Side-chain variants of a minibinder against oyster lysozyme 3

The starting design is a helical minibinder of 69 residues, modelled with its first two helices and the loop between them lying against lysozyme 3 of the oyster Crassostrea virginica.

Target sequence: SDAPCTNSGGVCQDDHLACHNGHYQSGLCTGGAHRRCCLTSASHTGSFSTGIVSQQCLQCICNVESGCKAIGCHFDVNSDSCGYFQIKEGYWHDCGSPGSSWRSCANDLACASKCVQAYMSRYIGFSGCSHSCESYARIHNGGPAGCKHTNTLGYWSHVHAQGCSHNSK

Starting binder sequence: MRKKGEKISEEEARIVLNARNPLSALRSIIEYVKEELSPEDYKKALELMKEYFKKYPELYKIVEKYKKQ

Here is the predicted structure of the unmutated complex.
Amino acid sequence: SDAPCTNSGGVCQDDHLACHNGHYQSGLCTGGAHRRCCLTSASHTGSFSTGIVSQQCLQCICNVESGCKAIGCHFDVNSDSCGYFQIKEGYWHDCGSPGSSWRSCANDLACASKCVQAYMSRYIGFSGCSHSCESYARIHNGGPAGCKHTNTLGYWSHVHAQGCSHNSK
Amino acid sequence: MRKKGEKISEEEARIVLNARNPLSALRSIIEYVKEELSPEDYKKALELMKEYFKKYPELYKIVEKYKKQ
């Protein structure tokens, strides 16, 4: 039954949908693996997937992109940007398409951060930039060339304001 | 990623469209190729970029702005 979710004050729904001001938790709903409990009172500070980008850096980027919530998809320039890190479908393909779908992965903290880790691993070497949170944030915003062009410095300023320093990973 | 000395390719256009912020990505790639290519090849790259981005008004405007420089 869905009682484990509803008794906790949540709503079971497809996890590609926005969970406004909240996060999805697995194991509380019946149905398929992607029907998960949307909990608005749950902490947004879960574990990010590990990789070359530090947990602190991922938290700063997550905060800037979505308030670090499973906010679903919103049209942006040329296509939807989704979830914790507001990634596009093409970004999801570039990171190796983890999970079962772009929208569900983007709205799942572990999967979305795994995607960001893989994207950075793919492009940091080609960028020629230092392996730092500043570089990763600017690449997240502006792609593989982003860490070398001043147009991404404003984005970095927002990430820095979340508590990540120029020298952090 | 674009190899040094090569014209922009279809793959670079896809990387721009795939980025979190395609506007930032396009500006970044244009500045990169401006520094790496001859003036003649840079102008050819901008013409190719116009074709790739013609159905995306905000991206198209960026390419046109660089062509006027």
């Amino acid at each position: 039954s869905d009682a484990p979710c509803t008794n906790s004050g949540g709503v079971c729904q497809d996890d590609h949908l926005a969970c406004h001001n909240g996060h999805y938790q697995s194991g509380l709903c019946t149905g398929g693996a992607h029907r998960r409990c949307c909990l608005t009172s749950a902490s947004h500070t879960g574990s990010f997937s590990t990789g070359i980008v530090s947990q602190q850096c991922l938290q700063c980027i997550c905060n800037v992109e979505s308030g670090c919530k499973a906010i679903g998809c919103h049209f942006d320039v040329n296509s939807d940007s989704c979830g914790y890190f507001q990634i596009k479908e093409g970004y999801w393909h570039d990171c190796g398409s983890p999970g079962s779908s772009w929208r569900s992965c983007a709205n799942d903290l572990a999967c979305a951060s795994k995607c960001v880790q893989a994207y950075m691993s793919r492009y940091i070497g080609f960028s020629g930039c230092s392996h730092s949170c500043e570089s990763y944030a600017r690449i997240h915003n502006g792609g593989p060339a982003g860490c070398k062009h001043t147009n991404t410095l404003g984005y970095w300023s927002h990430v820095h304001a979340q508590g990540c320093s120029h020298n952090s990973k | 990623m674009r190899k040094k000395g090569e014209k922009i390719s279809e793959e670079e256009a896809r990387i721009v469209l795939n980025a979190r912020n395609p506007l930032s990505a396009l500006r970044s790639i244009i500045e990169y190729v401006k520094e790496e290519l001859s003036p003649e090849d840079y102008k050819k790259a901008l013409e190719l970029m116009k074709e790739y981005f013609k159905k995306y008004p905000e991206l198209y405007k960026i390419v046109e702005k660089y062509k006027k420089q």

From the connecting loop, binder R20 reaches among target E65, Q86, H140 and N141 and forms salt bridges with E65 and D76, while binder N21 pairs its backbone with that of target N141. On the first helix, I15 rests against target P144 and N18 against target G90. Along the second, P22 and L23 cover target V77, S24 hydrogen bonds to target N141 and N151, and A25, S28 and E31 meet target G142, A145 and H149, respectively.

All structures and changes in binding described here are computed predictions, with no laboratory measurement behind them. Each step makes one or more swaps in the template, meaning the best binder so far, and is judged against it.

The first step, E58K, ranks higher than the starting design. This position on the binder's fourth helix only grazes target V77, whether it holds glutamate or lysine, and elsewhere binder M1 loses its contact with target P144. The reversal of charge may matter, but the contacts do not explain the gain. The variant becomes the template.

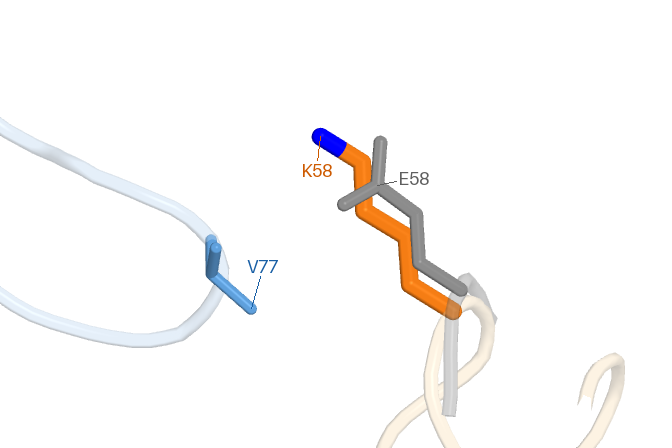
The E58K swap beside target V77, with the old side chain in gray, the new one in orange and the target in blue. Dashes in these pictures mark polar contacts in a single prediction; the discussion ignores those that don't recur across predictions.

S24N is predicted to be neutral. Like serine, asparagine hydrogen bonds to target N141, but the longer side chain shifts its packing to target N151 and bonds to that residue's backbone. Binder L17 also gains a backbone hydrogen bond to target N78, while binder R20 loses contact with target Y91. The rearrangement brings no net advantage, and the template is unchanged.

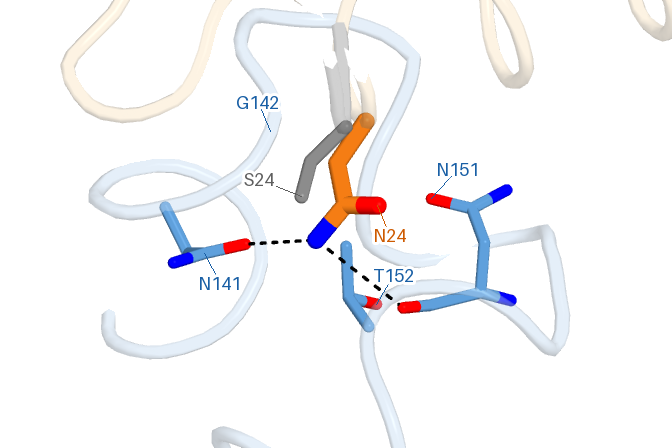
S24N with target N141, G142, N151 and T152.

With L23K + S24N + I29F + Y32L, all on the second helix, the modelled interface improves. K23 lies against target V77 as leucine did, which the long hydrocarbon stem of lysine allows, and N24 keeps the bond to target N141 while leaning on N151. Position 29 remains at the fringe of target A145, and L32 gives up the tyrosine's contact with target H149. Elsewhere, binder L17 engages target N78 and binder L59 settles against target V77. No single swap can be credited, and all four pass into the template.

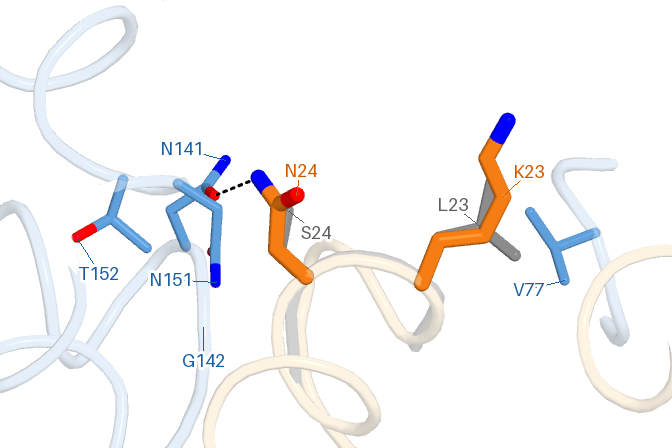
S24N and L23K with target V77, N141, G142, N151 and T152.

Y56S ranks lower and is set aside. The tyrosine, in the loop before the binder's fourth helix, lies against target N78, which the small serine hardly reaches. Binder L17 also loses its packing and backbone hydrogen bond there. The ring may help to seat this edge of the binder, although the lost contacts need not be the cause of the decline.

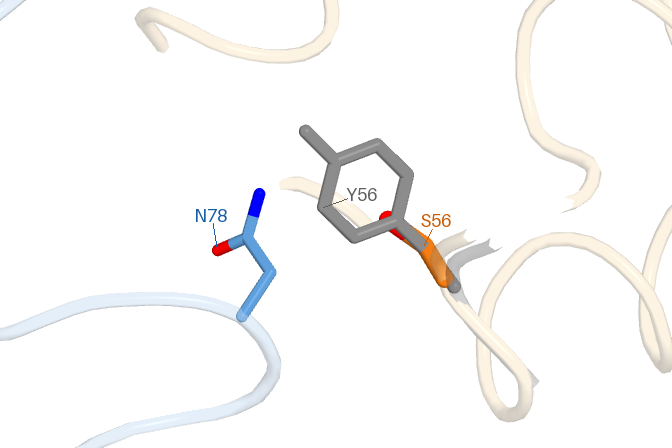
Y56S next to target N78.

The combination K23L + S28N + L48E + K50L is predicted to be strongly deleterious. Leucine at 23 still covers target V77, and positions 48 and 50, on the third helix, make no lasting contact with the target. N28 retains the serine's contacts and adds others with target H149 and the backbone of G142. However, binder A25 comes away from G142, and binder R20 loses its bond to the backbone of target Q86. A larger residue at 28 may crowd a close-fitting surface, but this step does not isolate it. The template stays as it is.

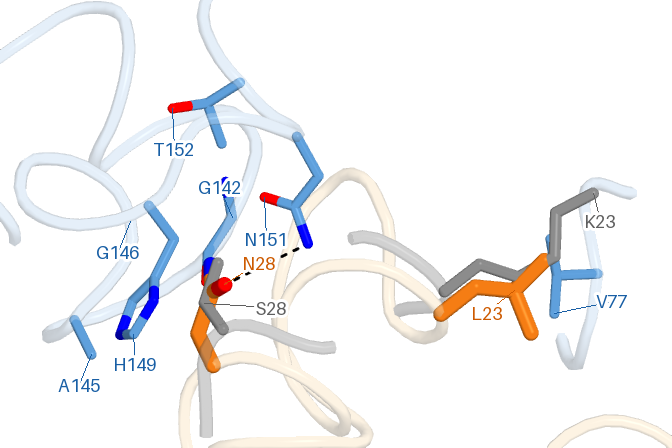
S28N and K23L with target V77, G142, A145, H149, N151 and their neighbours.

The modelled interface deteriorates with N18D + F29T + Y56F + K67M. In the template, N18 hydrogen bonds to target D94 and to the backbone of G90. Aspartate lacks the amide's hydrogen bond donor, loses both bonds and puts a negative charge beside D94. F56 preserves the contact with target N78, T29 stays peripheral and M67 is clear of the target, while binder R20 again loses its bond to target Q86. N18D is the most plausible cause, though it is not tested alone, and none of the swaps is kept.

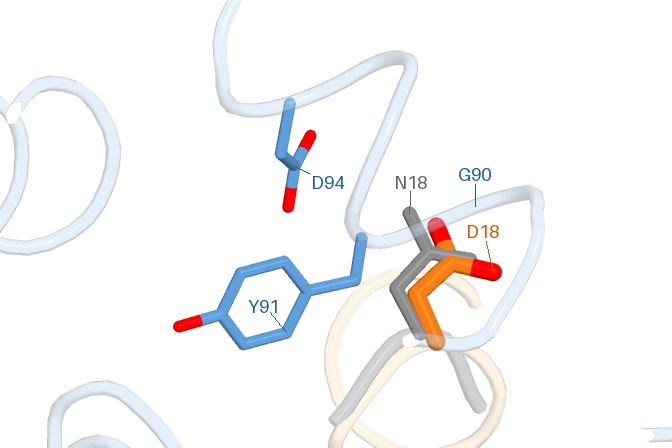
N18D with target G90, Y91 and D94.

E36K + K50L + Y56E + K58E ranks far lower than the template and is discarded. Positions 36 and 50 have no stable contact with the target before or after. The glutamates at 56 and 58 only brush target N78 and V77, where tyrosine and lysine sat closely, and binder L17 detaches from N78. The hold on this target loop loosens, but the size of the decline cannot be assigned to that or to any one swap.

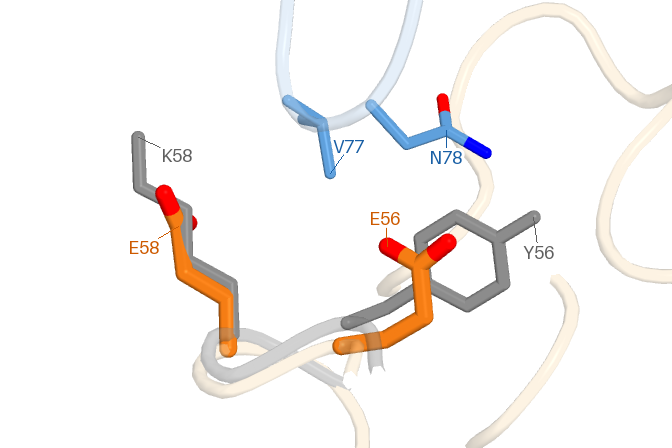
Y56E and K58E beside target V77 and N78.

At the binder's amino terminus, M1F is predicted to be harmful. Methionine lies against target F126, whereas phenylalanine finds no settled partner, and binder N24 loses its packing against target N151. A flexible chain may fit here more easily than a rigid ring, even with an aromatic target residue available. The template keeps M1.

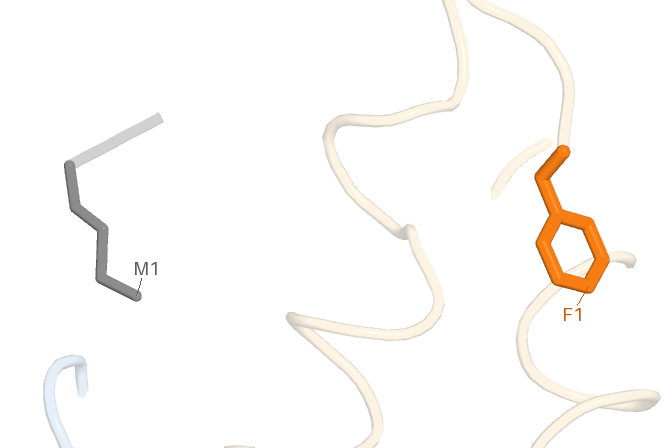
M1F, with the old binder laid onto the new pose and no target residue near enough to be drawn.

N24A + Y52F + Y56E + K58E is predicted to be tolerated, ranking about level with the template, which is retained. Alanine at 24 gives up the hydrogen bond to target N141, and position 52 remains outside the interface. This time E56 hydrogen bonds to target N78, E58 stays against target V77, and binder M1 gains a backbone bond with target F126. These contacts may offset the losses, which again include those of binder L17 with N78. The paired glutamates are evidently not damaging in every setting.

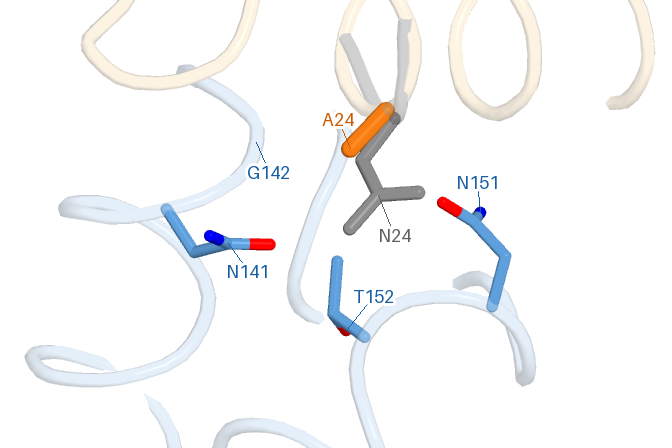
N24A with target N141, G142, N151 and T152.

On its own, Y56E is predicted to be neutral and is not adopted. Glutamate scarcely reaches target N78, and binder L17 loses its contacts there, just as with serine at 56. Those losses alone therefore cannot explain why serine ranks lower. One possible compensation here is a new hydrogen bond from binder K58 to the backbone of target V77, although binder L59 leaves that valine.

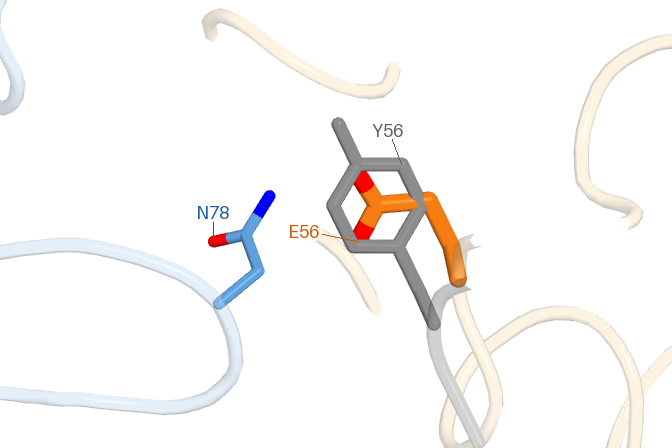
Y56E next to target N78.

N18H leaves the modelled interface about as good as before. Histidine reproduces the asparagine's hydrogen bonds to target D94 and the backbone of G90, and its ring also rests against D94. Since both side chains can donate a hydrogen bond from nitrogen, this ability seems to count for more than their exact shape. Asparagine remains in the template.

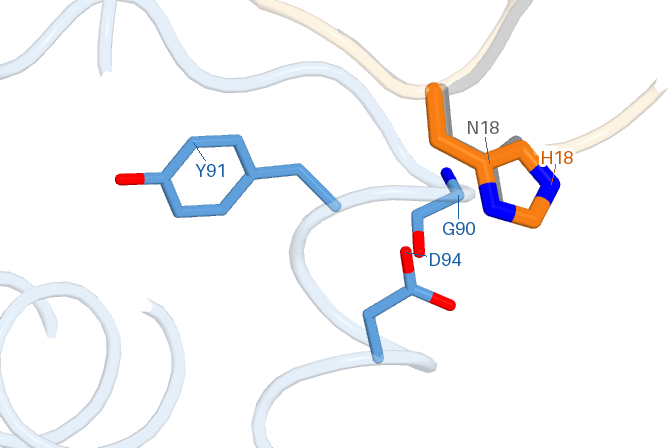
N18H with target G90, Y91 and D94.

R20K is predicted to be damaging. Lysine occupies the same site and keeps the salt bridge with target E65, but loses the bridge to D76 and the bond to the backbone of Q86. Binder N18 also loses its bond to target D94. Positive charge alone appears insufficient, probably because the broad guanidinium group of arginine can serve partners that a single ammonium group cannot span. R20 is retained.

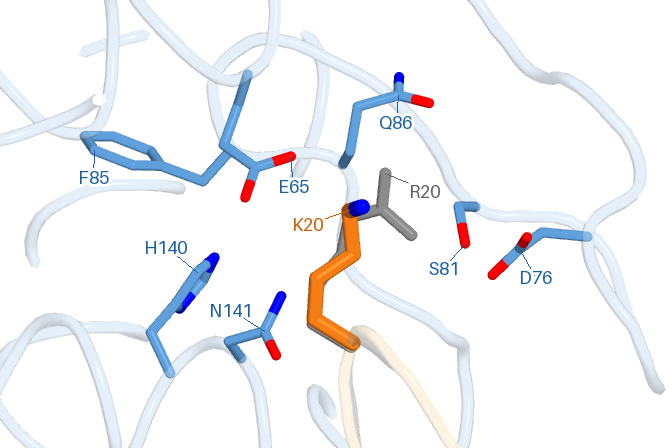
R20K among target E65, D76, S81, F85, Q86, H140 and N141.

K50L, made alone, ranks slightly higher and enters the template. Neither lysine nor leucine at this third-helix position makes a persistent contact with the target, so the contacts offer no explanation, and any effect may act through the binder's own fold. The result suggests that K50L was not by itself responsible for the large declines of the two earlier combinations containing it.

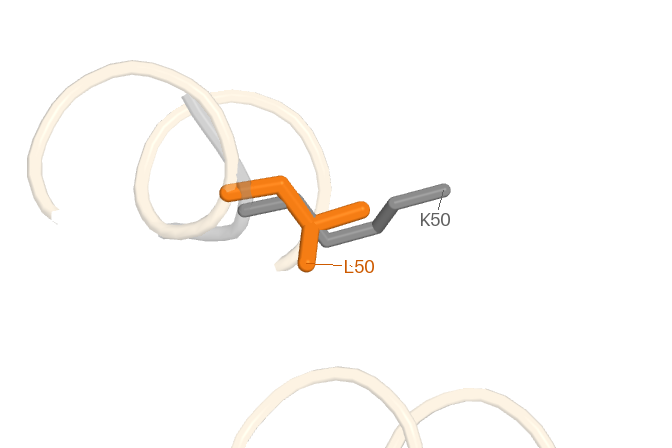
K50L, with no target residue close enough to be drawn.

The charge reversal R27E is predicted to be harmless, with no gain. Arginine at this second-helix position only skims target H149 and N151, whereas glutamate hydrogen bonds to N151. Binder N24 adds bonds to the same residue, but the template's salt bridge between binder E11 and target R122 is lost. The changes may roughly cancel, and the swap is not carried forward.

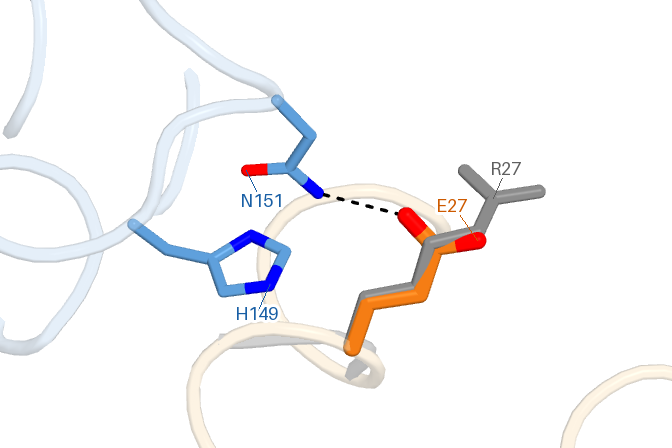
R27E beside target H149 and N151.

With R27K, the ranking hardly moves and the template stands. Lysine makes only glancing contact with target N151, and binder S28 loses its contact with target H149. Since arginine, glutamate and lysine fare alike, position 27 appears to have little preference for either charge.

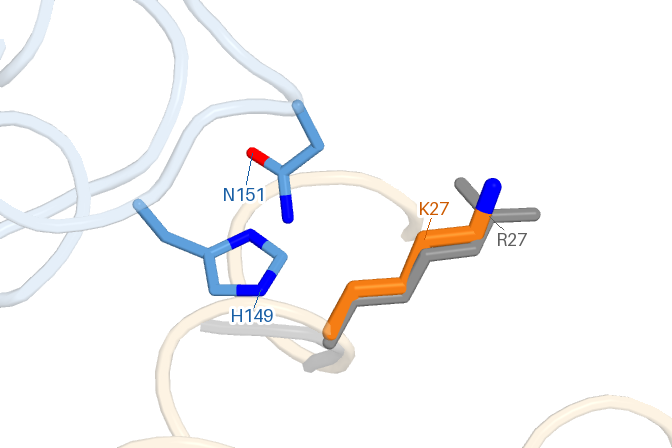
R27K beside target H149 and N151.

Under L17I + N18D + N24G + K67M, the modelled interface deteriorates severely. The binder can no longer be placed reliably on the target, so no new contacts can be described. In the template, L17 bonds through its backbone to target N78, N18 bonds to target G90 and D94, and N24 to target N141 and N151, while K67 lies clear. Aspartate could be repelled by D94, and glycine and the branched isoleucine could unsettle their helices. These possibilities cannot be separated, and the variant is dropped.

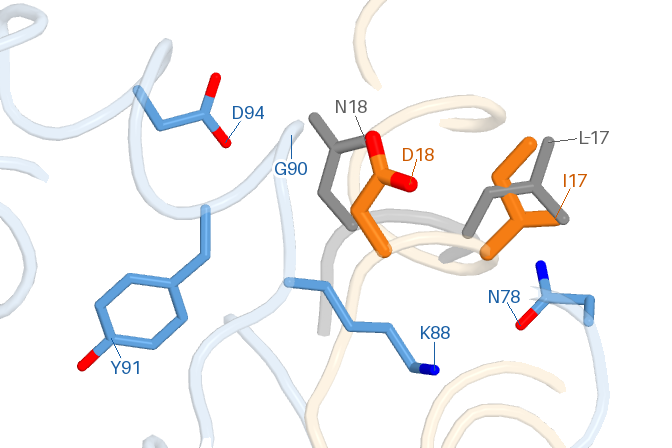
N18D and L17I with target N78, K88, G90, Y91 and D94.

I15F ranks far lower. Phenylalanine lies against target Y123 and P144 just as isoleucine does, but the nearby salt bridge from binder E11 to target R122 disappears, and binder M1, N24 and R27 pick up contacts elsewhere. The bulkier ring may shift the seating of the first helix. Loss of the salt bridge is unlikely to be the whole reason, since R27E loses it without penalty. The template keeps I15.

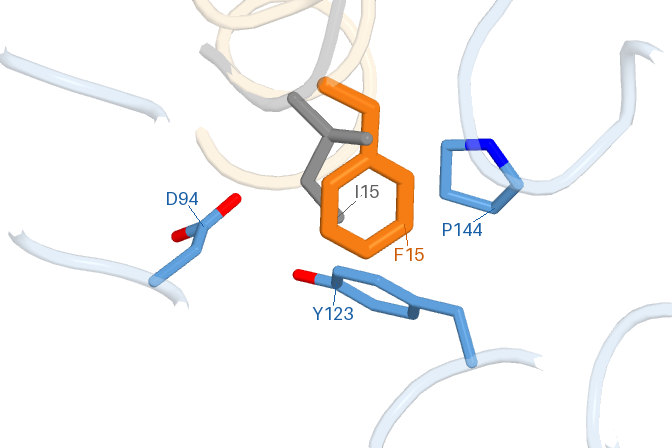
I15F with target D94, Y123 and P144.

N18I is predicted to be highly deleterious and is not kept. The variant has no dependable placement on the target. An isoleucine side chain cannot make the hydrogen bonds that asparagine makes to target G90 and D94. Together with the tolerance of histidine and the lower ranking of both combinations containing aspartate, this suggests that position 18 needs a hydrogen bond donor.

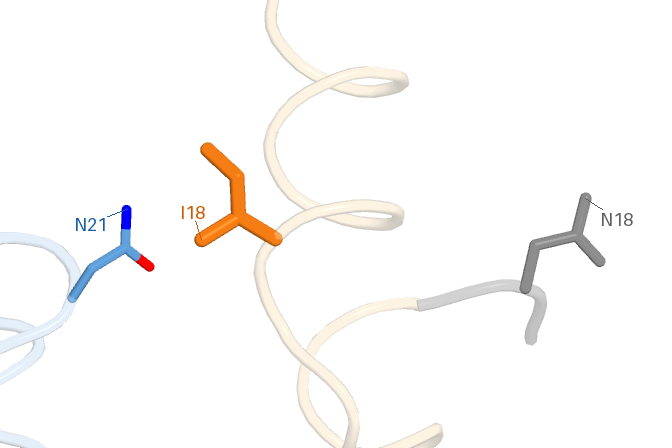
N18I, with the old binder laid onto the new pose and the target's N21 drawn.

The best design of the series is the template carrying L23K + S24N + I29F + Y32L + K50L + E58K. It ranks far higher than the starting design, and its interface is predicted with confidence.

Final binder sequence: MRKKGEKISEEEARIVLNARNPKNALRSFIELVKEELSPEDYKKALELMLEYFKKYPKLYKIVEKYKKQ

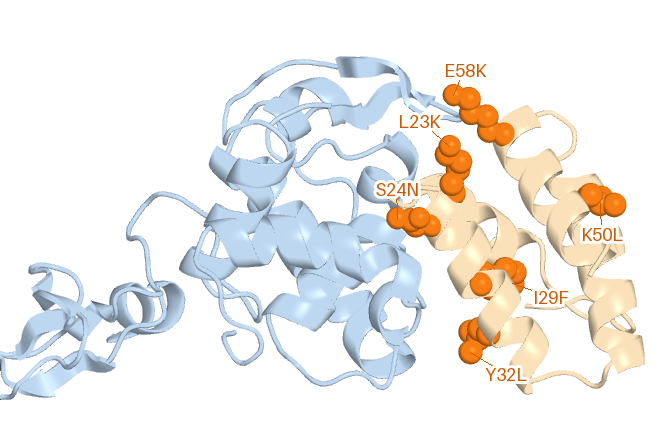
The whole final complex, with the target in pale blue, the binder in pale orange and the side chains that differ from the start as orange spheres.

Against this target, the predictions favor a binder anchored by the end of its first helix and the loop that follows. Position 20 is best served by arginine, which spans target E65 and D76 and bonds to the backbone of Q86. Position 18 calls for a donor, asparagine or histidine, facing target G90 and D94. At 15, a moderately sized aliphatic residue such as isoleucine suits the surface formed by target Y123 and P144.

Along the second helix, the favored design covers target V77 with P22 and K23, and keeps the small A25 and S28 against target G142 and A145. Its N24 links target N141 and N151, although serine fares similarly and alanine is tolerated in one combination. Position 27 accepts either charge, and position 56, beside target N78, accepts tyrosine or glutamate. Lysine at 58 and, slightly, leucine at 50 are favored for reasons the contacts do not reveal.

The predictions argue against lysine at 20, isoleucine at 18, phenylalanine at 15 or 1, and serine at 56. With less certainty, because the evidence comes from combined swaps, they also disfavor an acidic residue at 18, next to target D94, and a larger side chain at 28, where the binder's helix runs close to the target's backbone.